# Side-chain swaps in an antibody Fv against a DUF952 protein

The starting design was an antibody Fv set against a largely loop-built surface of a DUF952 domain-containing protein from the Terrabacteria group.

Target: MILHITTAAEWAAAQALGDYHLDTLDSEGFIHCSTPEQVLGPANALYRGRTGLVLLVIAPARLSSPLVYEDCYEAGETFPHIYGPLNLDAVTQVVPFPPRPDGTFQLPPDLGHSDGQSRLPHSGV

Starting design: VH: EVQLVQSGAEVKKPGESLKISCKGSGYTRNVLGGGWVRQMPGKGLEWMGLIRPKNLRPEYSPSFQGQVTISADKSITTAYLQWSSLKASDTAMYYCARSQRDGDEFYYSWGQGTLVTVSS VL: DIVMTQTPLSSPVTLGQPASISCRSSQSVLSFIGKDMLSWLQQRPGQPPRLLIYEASNRASGVPDRFSGSGAGTDFTLKISRVEAEDVGVYYCMQSLIFRYTFGGGTKVEIK

Here is the predicted structure of the unmutated complex.
């Protein structure tokens, strides 16, 4: 599975429109995603202390747009990028993603439960 | 660090086609990004576009979209810049550049440049 | 596209004195990984460009410590603490946040 950080408001707007299409898709050409092992890096760097966020849990096999793992920021690791609109039926779970009191994030405990096996997520850092 | 070697200088007439190359030696499969830069005589640097080695999908700056073709060869670490019909305004120095991370070190390697002269 | 504005256009400097170059972007260059995707390049006369600074403040390998980068978001500075004869050339800032990378207009550093 792969994850996308967005706002509850942006997700609600996407459900009303029937697809998820961001302004960054127009400017950068893709939607930024992370594996569960990676997501806390961007979360803590870009969203520290921010409320109203959700994680979109995405099944790659359901994507209608190309999925490419690439290192566009010279970080020494690849990140999943969706090159096109995110079809809503690829989203298998929507999970609240609140910051901790110090403003940092941690993985939600129930991430990925729908596959019938419980595994603890690993830190990508 | 990857070393980039570009093809030699070209003297062309308007309307002719041209394909110039940039070959990396010491290249690993995980070279992170690379591109082409134009420098017109006496002017600054202009980013033309890039191609990512993994997916070979070129991306262009707006002023170069439809004006040139950027490509790469999967079997060797060579990138190409190509014109179907040269103009006198294409007279410039062309550099290739590629980024690479090797452990804690970051490199942004530049080719020696290819001078393209287009005159009638 | 992200517009990169460099000042000054020309910086004549007495040998051994400091030089300071400013770069402003039209929008933030802070990336998905929390790094400012801002590089500084040096182009000596008749040579290809050379990386000096990446991620706003990290010196590239082999770059002397008299070169330093600072700033965040939209405002960045390259400093040369004591200009030497080999520092003559044109300096460019470059953003690599958006694949349509853009350069500043360049700053010519020369010995007066």
């Amino acid at each position: 599975m792969i994850l996308h950080i967005t706002t509850a408001a942006e997700w609600a707007a996407a459900q009303a429109l029937g697809d998820y299409h961001l302004d960054t898709l127009d400017s950068e050409g893709f939607i930024h995603c992370s594996t569960p092992e990676q997501v806390l890096g961007p979360a803590n760097a870009l969203y520290r202390g921010r409320t109203g966020l959700v994680l979109l849990v995405i099944a790659p096999a359901r994507l209608s747009s190309p999925l490419v793992y690439e290192d566009c920021y010279e970080a020494g690791e690849t990140f999943p990028h969706i090159y096109g609109p995110l079809n809503l039926d690829a989203v298998t779970q929507v999970v609240p993603f609140p910051p901790r009191p110090d403003g940092t994030f941690q993985l939600p405990p129930d991430l990925g439960h729908s596959d019938g096996q419980s595994r603890l997520p690993h830190s990508g850092v | 660090e990857v070393q980039l070697v570009q093809s030699g200088a070209e003297v062309k007439k308007p309307g002719e086609s041209l394909k110039i190359s940039c070959k990396g030696s010491g290249y690993t499969r995980n070279v992170l990004g690379g591109g082409w830069v134009r420098q017109m005589p006496g002017k600054g640097l202009e980013w033309m576009g890039l191609i990512r080695p993994k997916n070979l999908r070129p991306e262009y700056s707006p002023s170069f979209q439809g004006q040139v073709t950027i490509s790469a060869d999967k079997s060797i670490t060579t990138a190409y810049l190509q014109w179907s019909s040269l103009k006198a305004s294409d007279t410039a120095m062309y550099y290739c550049a590629r980024s690479q991370r090797d452990g804690d070190e970051f490199y942004y390697s530049w080719g020696q440049g290819t001078l393209v002269t287009v005159s009638s | 596209d992200i517009v990169m504005t460099q000042t000054p256009l020309s910086s004549p400097v007495t040998l051994g004195q400091p030089a300071s170059i400013s770069c402003r972007s039209s929008q933030s260059v802070l990336s998905f990984i929390g790094k400012d995707m801002l590089s500084w390049l040096q182009q000596r006369p008749g040579q290809p460009p050379r990386l000096l600074i990446y991620e706003a403040s990290n010196r590239a390998s082999g770059v002397p410590d008299r070169f330093s980068g600072s700033g965040a978001g939209t405002d960045f500075t390259l400093k040369i603490s004591r200009v030497e004869a080999e520092d003559v050339g044109v300096y460019y800032c470059m953003q690599s946040l958006i694949f349509r990378y853009t350069f500043g207009g360049g700053t010519k550093v020369e010995i007066k």

Binder residues carry HC (heavy chain) or LC (light chain), and all others are the target's. Numbering is sequential along each chain. None of these binders was made or assayed; all structures and binding effects are predictions.

CDR-L1 supplied much of the packing: LC F32 lay against target H32, P42, Y73 and F79, LC I33 against Y73, A75 and F79, and LC L30 against L46. CDR-L3 touched E28, C72 and Y73. HC R52 formed a salt bridge with E70, while HC S99, HC R101 and HC F106 gathered around E74. Each design was built from, and compared with, the best so far, the incumbent.

## Design 1: LC I33W

LC I33W was predicted to bind much worse. Isoleucine had fitted against Y73, A75 and F79, whereas the tryptophan variant could not be placed reliably. Its double ring may have been too bulky for that spot. The starting design remained the incumbent.

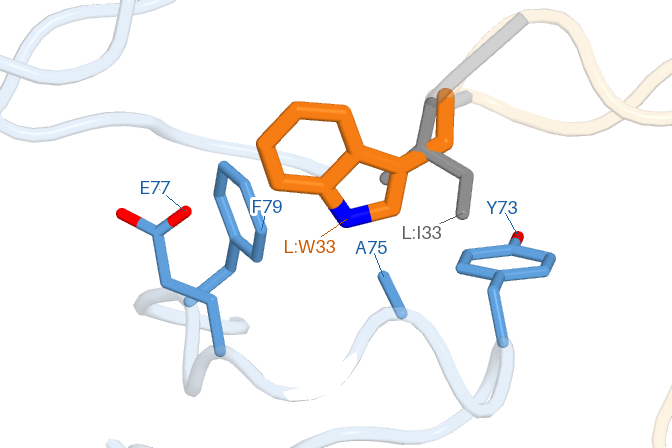
LC I33W, with the old side chain in gray, the new one in orange, and target Y73, A75, E77 and F79 in blue. Only one of the repeated predictions is pictured each time, with dashes for its possible hydrogen bonds; the text goes by what most predictions agree on, which may be fewer bonds.

## Design 2: HC K54D

HC K54D was predicted to bind much more tightly and became the incumbent. The CDR-H2 lysine had only grazed Y69 and T78. Aspartate rested against E70 and T78 and hydrogen-bonded to the D71 backbone, suggesting that a short acceptor suited this site despite the acidic neighbors. HC R52 traded its E70 salt bridge and Y83 hydrogen bond for a bond to that same backbone.

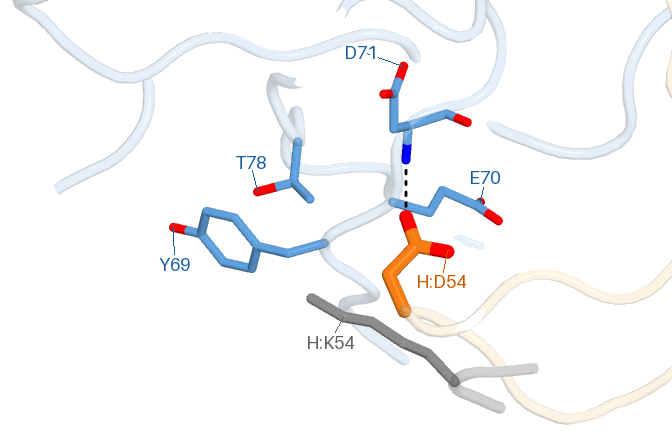
HC K54D beside target Y69, E70, D71 and T78.

## Design 3: LC I33L/L97Y

Together, LC I33L/L97Y were expected to enhance affinity, and both were carried forward. Leucine kept the packing on Y73 and F79 and added P42. In CDR-L3, LC L97 had scarcely reached Y73, while tyrosine lay against E28 and hydrogen-bonded to it. HC R52 regained its salt bridge, and LC F32 lost F79. Either swap could have supplied the benefit.

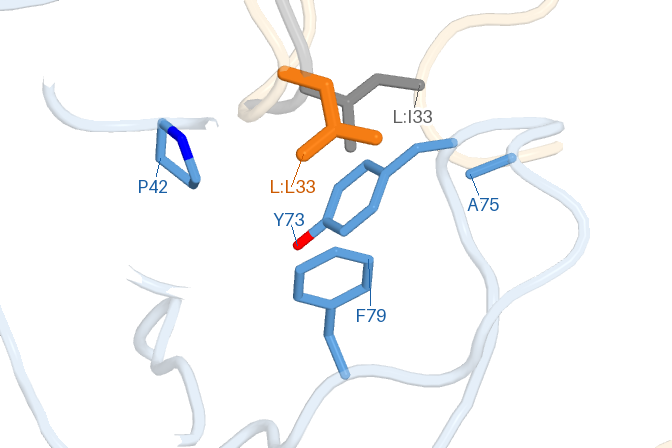
LC I33L among target P42, Y73, A75 and F79.

## Design 4: LC F32H

LC F32H was predicted to be very harmful and was dropped. Phenylalanine had spanned target H32, P42 and Y73. Histidine still touched target H32 and added a hydrogen bond to it, but lost P42 and Y73. The polar bond apparently could not replace the nonpolar packing.

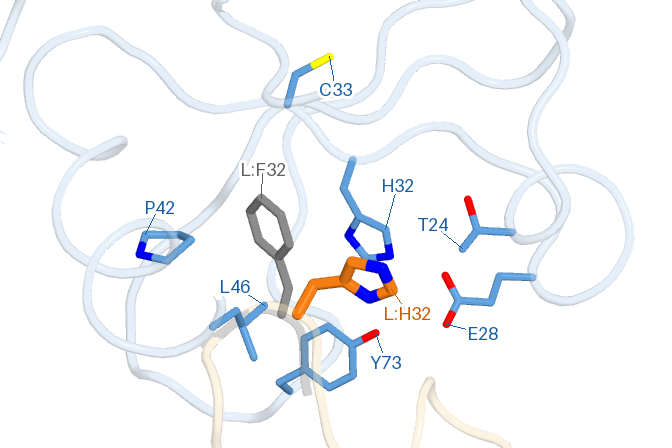
LC F32H near target H32, P42, L46 and Y73.

## Design 5: HC S99I/LC M37V

Much weaker binding was predicted for HC S99I/LC M37V, so the incumbent stood. HC S99 had only skimmed E74 in the incumbent, and isoleucine packed against it. The shorter valine gave up methionine's packing on E74, and LC L33 lost Y73. A greasy group beside a carboxylate may have been costly, but the swaps were not separated.

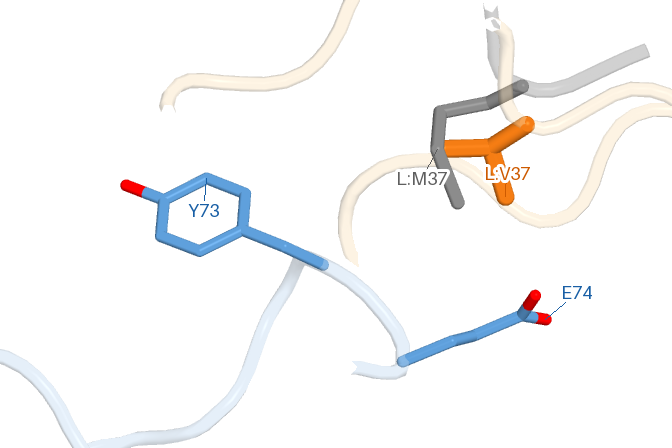
LC M37V next to target Y73 and E74.

## Design 6: HC D54H/LC F32M

HC D54H/LC F32M was expected to reduce affinity and was set aside. Histidine leaned on E70 without aspartate's hydrogen bond to the D71 backbone. Methionine kept phenylalanine's contacts with target H32 and Y73 but missed P42. Either loss might have mattered.

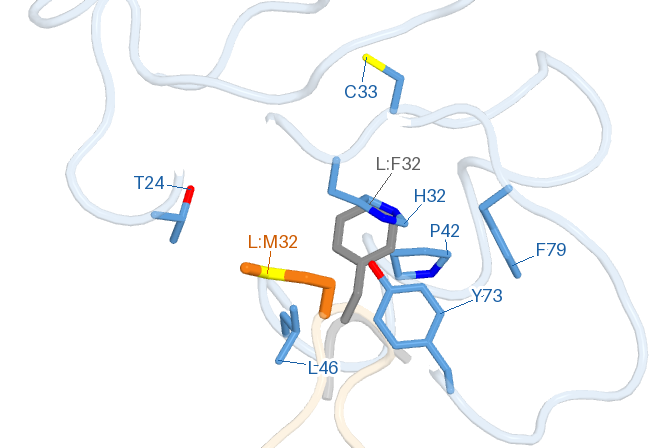
LC F32M with target H32, P42, Y73 and F79.

## Design 7: HC F106L/LC S31L

The pair HC F106L/LC S31L was predicted to bind far worse and was discarded. HC F106 had rested against E74, and LC S31 had been at the fringe of L46 and Y73. With no trustworthy model of the new complex, the contacts could not explain the result.

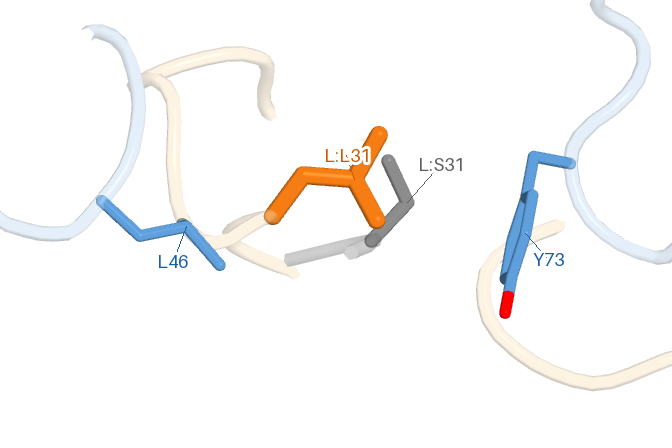
LC S31L laid onto the earlier design's pose, beside target L46 and Y73.

## Design 8: LC F32V

LC F32V was expected to reduce affinity sharply, leaving the incumbent in place. No dependable pose emerged. Valine is hydrophobic but short and branched, and it probably could not cover target H32, P42 and Y73 as the phenyl ring had.

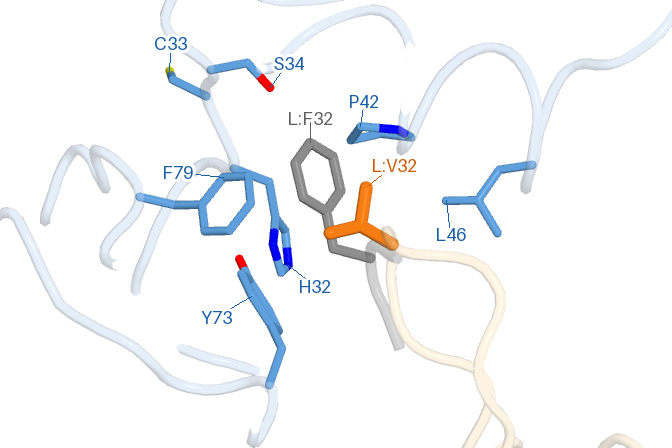
LC F32V laid onto the earlier design's pose, near target H32, P42 and Y73.

## Design 9: LC S96R

With LC S96R, the Fv was predicted to bind much more weakly, and serine was retained. Its hydrogen bond from CDR-L3 to E74 became a salt bridge, but LC M37 lost E74 and LC F99 lost D71, even as LC F32 recovered F79. The long arginine may have crowded its neighbors enough to outweigh the charge pairing.

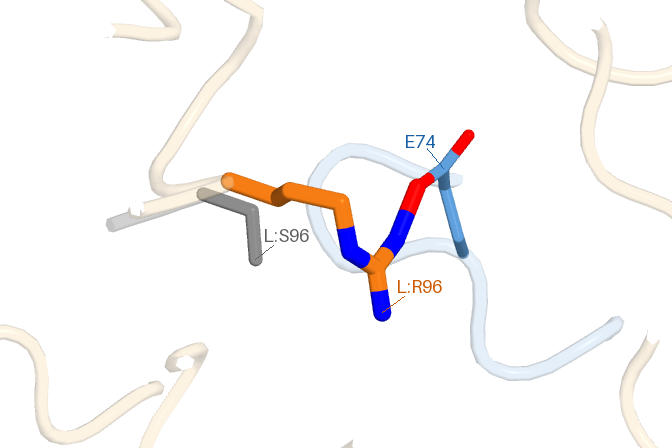
LC S96R and target E74.

## Design 10: HC D54L/LC I98T

HC D54L/LC I98T was predicted to be harmful and was not kept. Leucine touched T78, but its side chain could not hydrogen-bond to D71. LC I98 had packed against E28, F30 and C72, whereas the smaller, more polar threonine made no lasting contact. The HC R52 salt bridge also disappeared, and neither swap could be singled out.

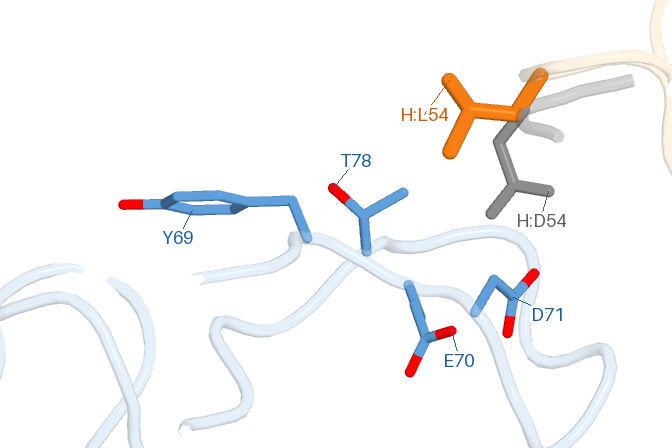
HC D54L alongside target Y69, E70, D71 and T78.

## Design 11: LC L30Q/F99Y

Far worse binding was predicted for LC L30Q/F99Y, and the incumbent held. LC L30 had covered L46, and LC F99 had lain along D71, C72 and E74. Both swaps put polar groups at packing positions, a possible cost, though the pose was too uncertain to show it.

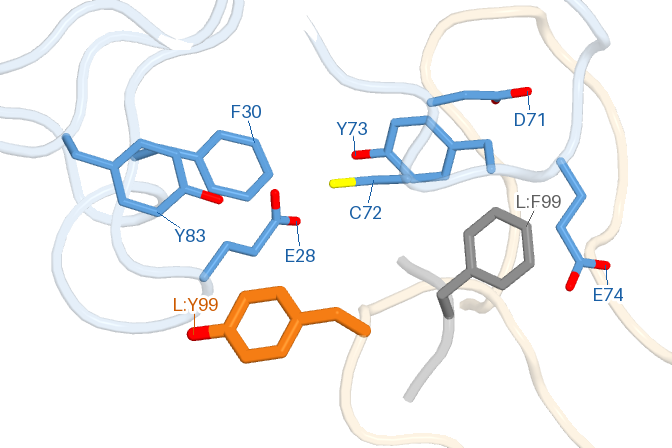
LC F99Y near target D71, C72, Y73 and E74.

## Design 12: HC R52V/LC F32H

HC R52V/LC F32H was predicted to bind much more weakly and went no further. Valine could not reproduce arginine's salt bridge with E70, and the variant had no reliable placement. Since LC F32H alone had already been predicted to be very harmful, this design said little about HC R52.

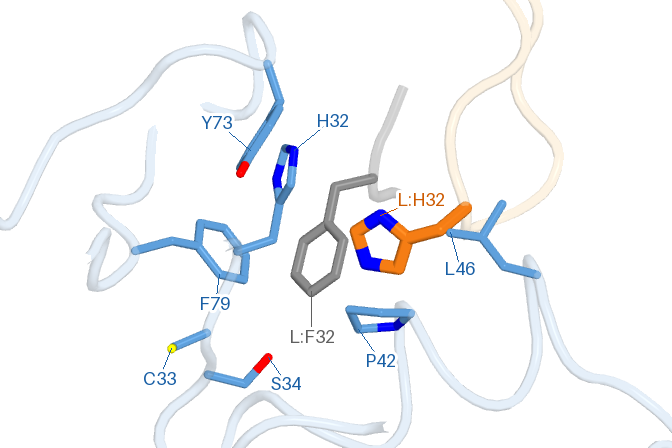
LC F32H overlaid on the earlier design's pose, with target H32, P42 and Y73.

## Design 13: LC L33Y/G34M

LC L33Y/G34M was expected to reduce affinity greatly and was rejected. Leucine had nestled against P42, Y73 and F79, while glycine had just brushed A45 and L46. The new arrangement was unresolved. Added bulk would fit the LC I33W result, but losing glycine's backbone freedom could also have distorted CDR-L1.

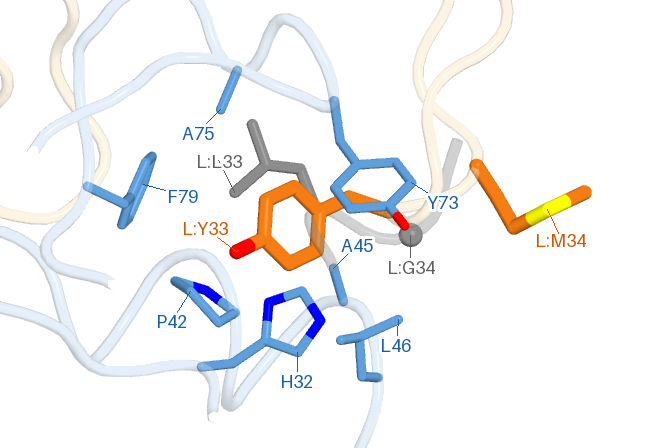
LC L33Y/G34M among target P42, A45, L46, Y73 and F79.

## Design 14: HC R101I

The CDR-H3 swap HC R101I was predicted to be very harmful, so arginine stayed. It had hydrogen-bonded to the E74 backbone, which an isoleucine side chain cannot do. That explanation remained an inference, because the variant gave no convincing pose.

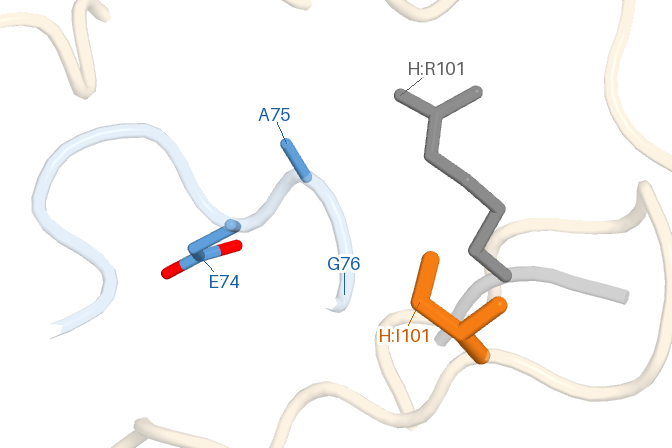
HC R101I by target E74, A75 and G76.

## Design 15: LC F32W

LC F32W was predicted to bind worse and did not displace the incumbent. Tryptophan preserved the contacts with target H32, P42 and Y73 and extended to L46 and Y47, so the contacts alone did not explain the outcome. The larger ring may have fitted with some strain.

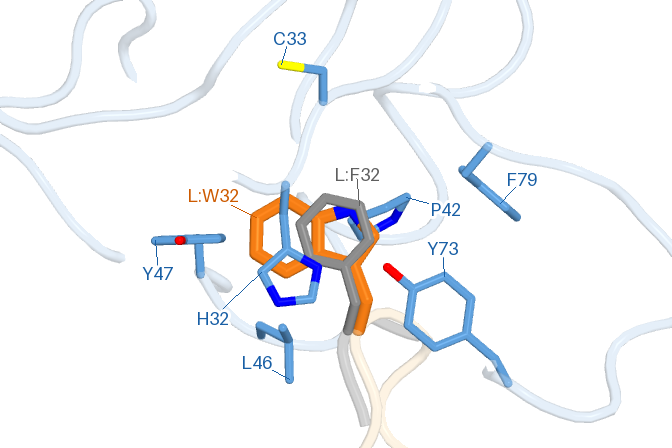
LC F32W with target H32, P42, L46, Y47 and Y73.

## Design 16: LC S31N/I98L

Tighter binding was predicted for LC S31N/I98L, which became the incumbent. Asparagine packed against Y73, which serine had hardly reached. Leucine kept isoleucine's contacts with E28 and F30 and exchanged C72 for Y73. Fuller enclosure of Y73 was a plausible cause, though each swap's share was unknown.

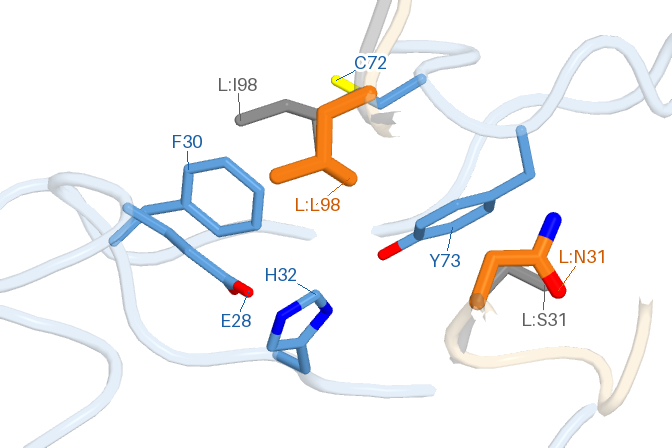
LC S31N/I98L near target E28, F30, C72 and Y73.

## Design 17: HC R101Y

HC R101Y was expected to reduce affinity and was not adopted. Tyrosine lay against E74 without arginine's hydrogen bond to its backbone. HC S99 also lost its bond to E74, and HC F106 its packing there. Taken with HC R101I, this suggested that arginine helped hold CDR-H3 on this target loop.

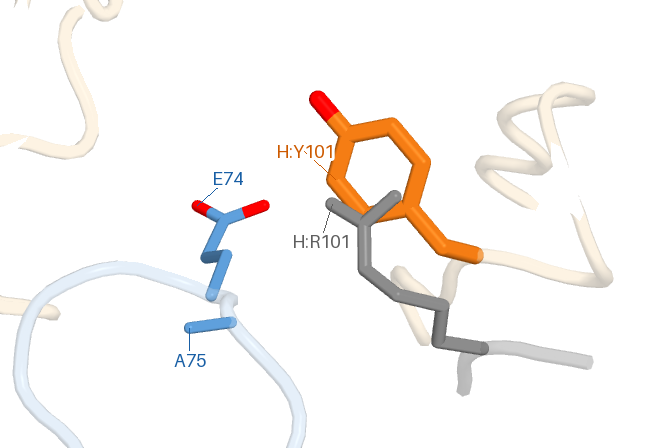
HC R101Y beside target E74 and A75.

## The final design

Design 16 was the best overall and was predicted to bind much better than the start, with a confidently modelled interface. It carried HC K54D and LC S31N/I33L/L97Y/I98L.

Final design: VH: EVQLVQSGAEVKKPGESLKISCKGSGYTRNVLGGGWVRQMPGKGLEWMGLIRPDNLRPEYSPSFQGQVTISADKSITTAYLQWSSLKASDTAMYYCARSQRDGDEFYYSWGQGTLVTVSS VL: DIVMTQTPLSSPVTLGQPASISCRSSQSVLNFLGKDMLSWLQQRPGQPPRLLIYEASNRASGVPDRFSGSGAGTDFTLKISRVEAEDVGVYYCMQSYLFRYTFGGGTKVEIK

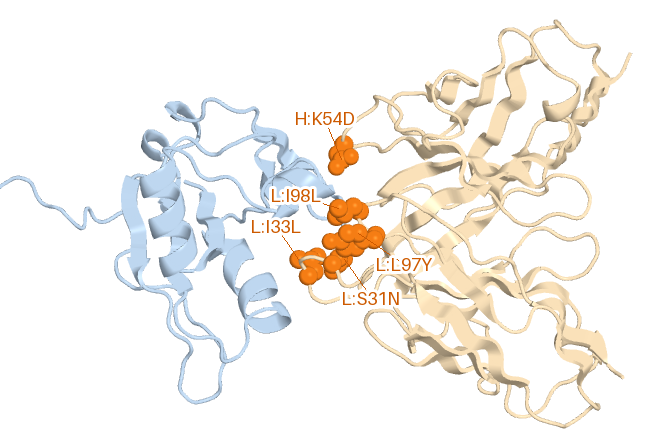
The whole final complex, with the target in pale blue, the binder in pale orange, and side chains that differ from the start as orange spheres.

## What this target wants from a binder

The predictions favored closely sized side chains around target P42 and Y73. Phenylalanine at LC 32 did better than histidine, valine or tryptophan. Leucines at LC 33 and LC 98, asparagine at LC 31 and a tyrosine at LC 97 bonded to E28 were also favored, though each arrived in a paired swap. Designs with large aromatics at LC 33 fared poorly.

Along the acidic stretch from E70 to E74, the predictions favored well-placed hydrogen bonds over simple charge matching. The clearest cases were aspartate at HC 54, bonded to the D71 backbone, and arginine at HC 101, bonded to the E74 backbone. In the final model, HC R52 paired with E70, while E74 took hydrogen bonds from HC S99, LC S96 and LC Y101 and packing from HC L32, HC F106, LC M37 and LC F99.

The changes to avoid, by these predictions, were replacing LC F32, giving up those backbone bonds, and putting arginine at LC 96. Neither a new salt bridge nor a broader contact patch was enough by itself to improve predicted binding.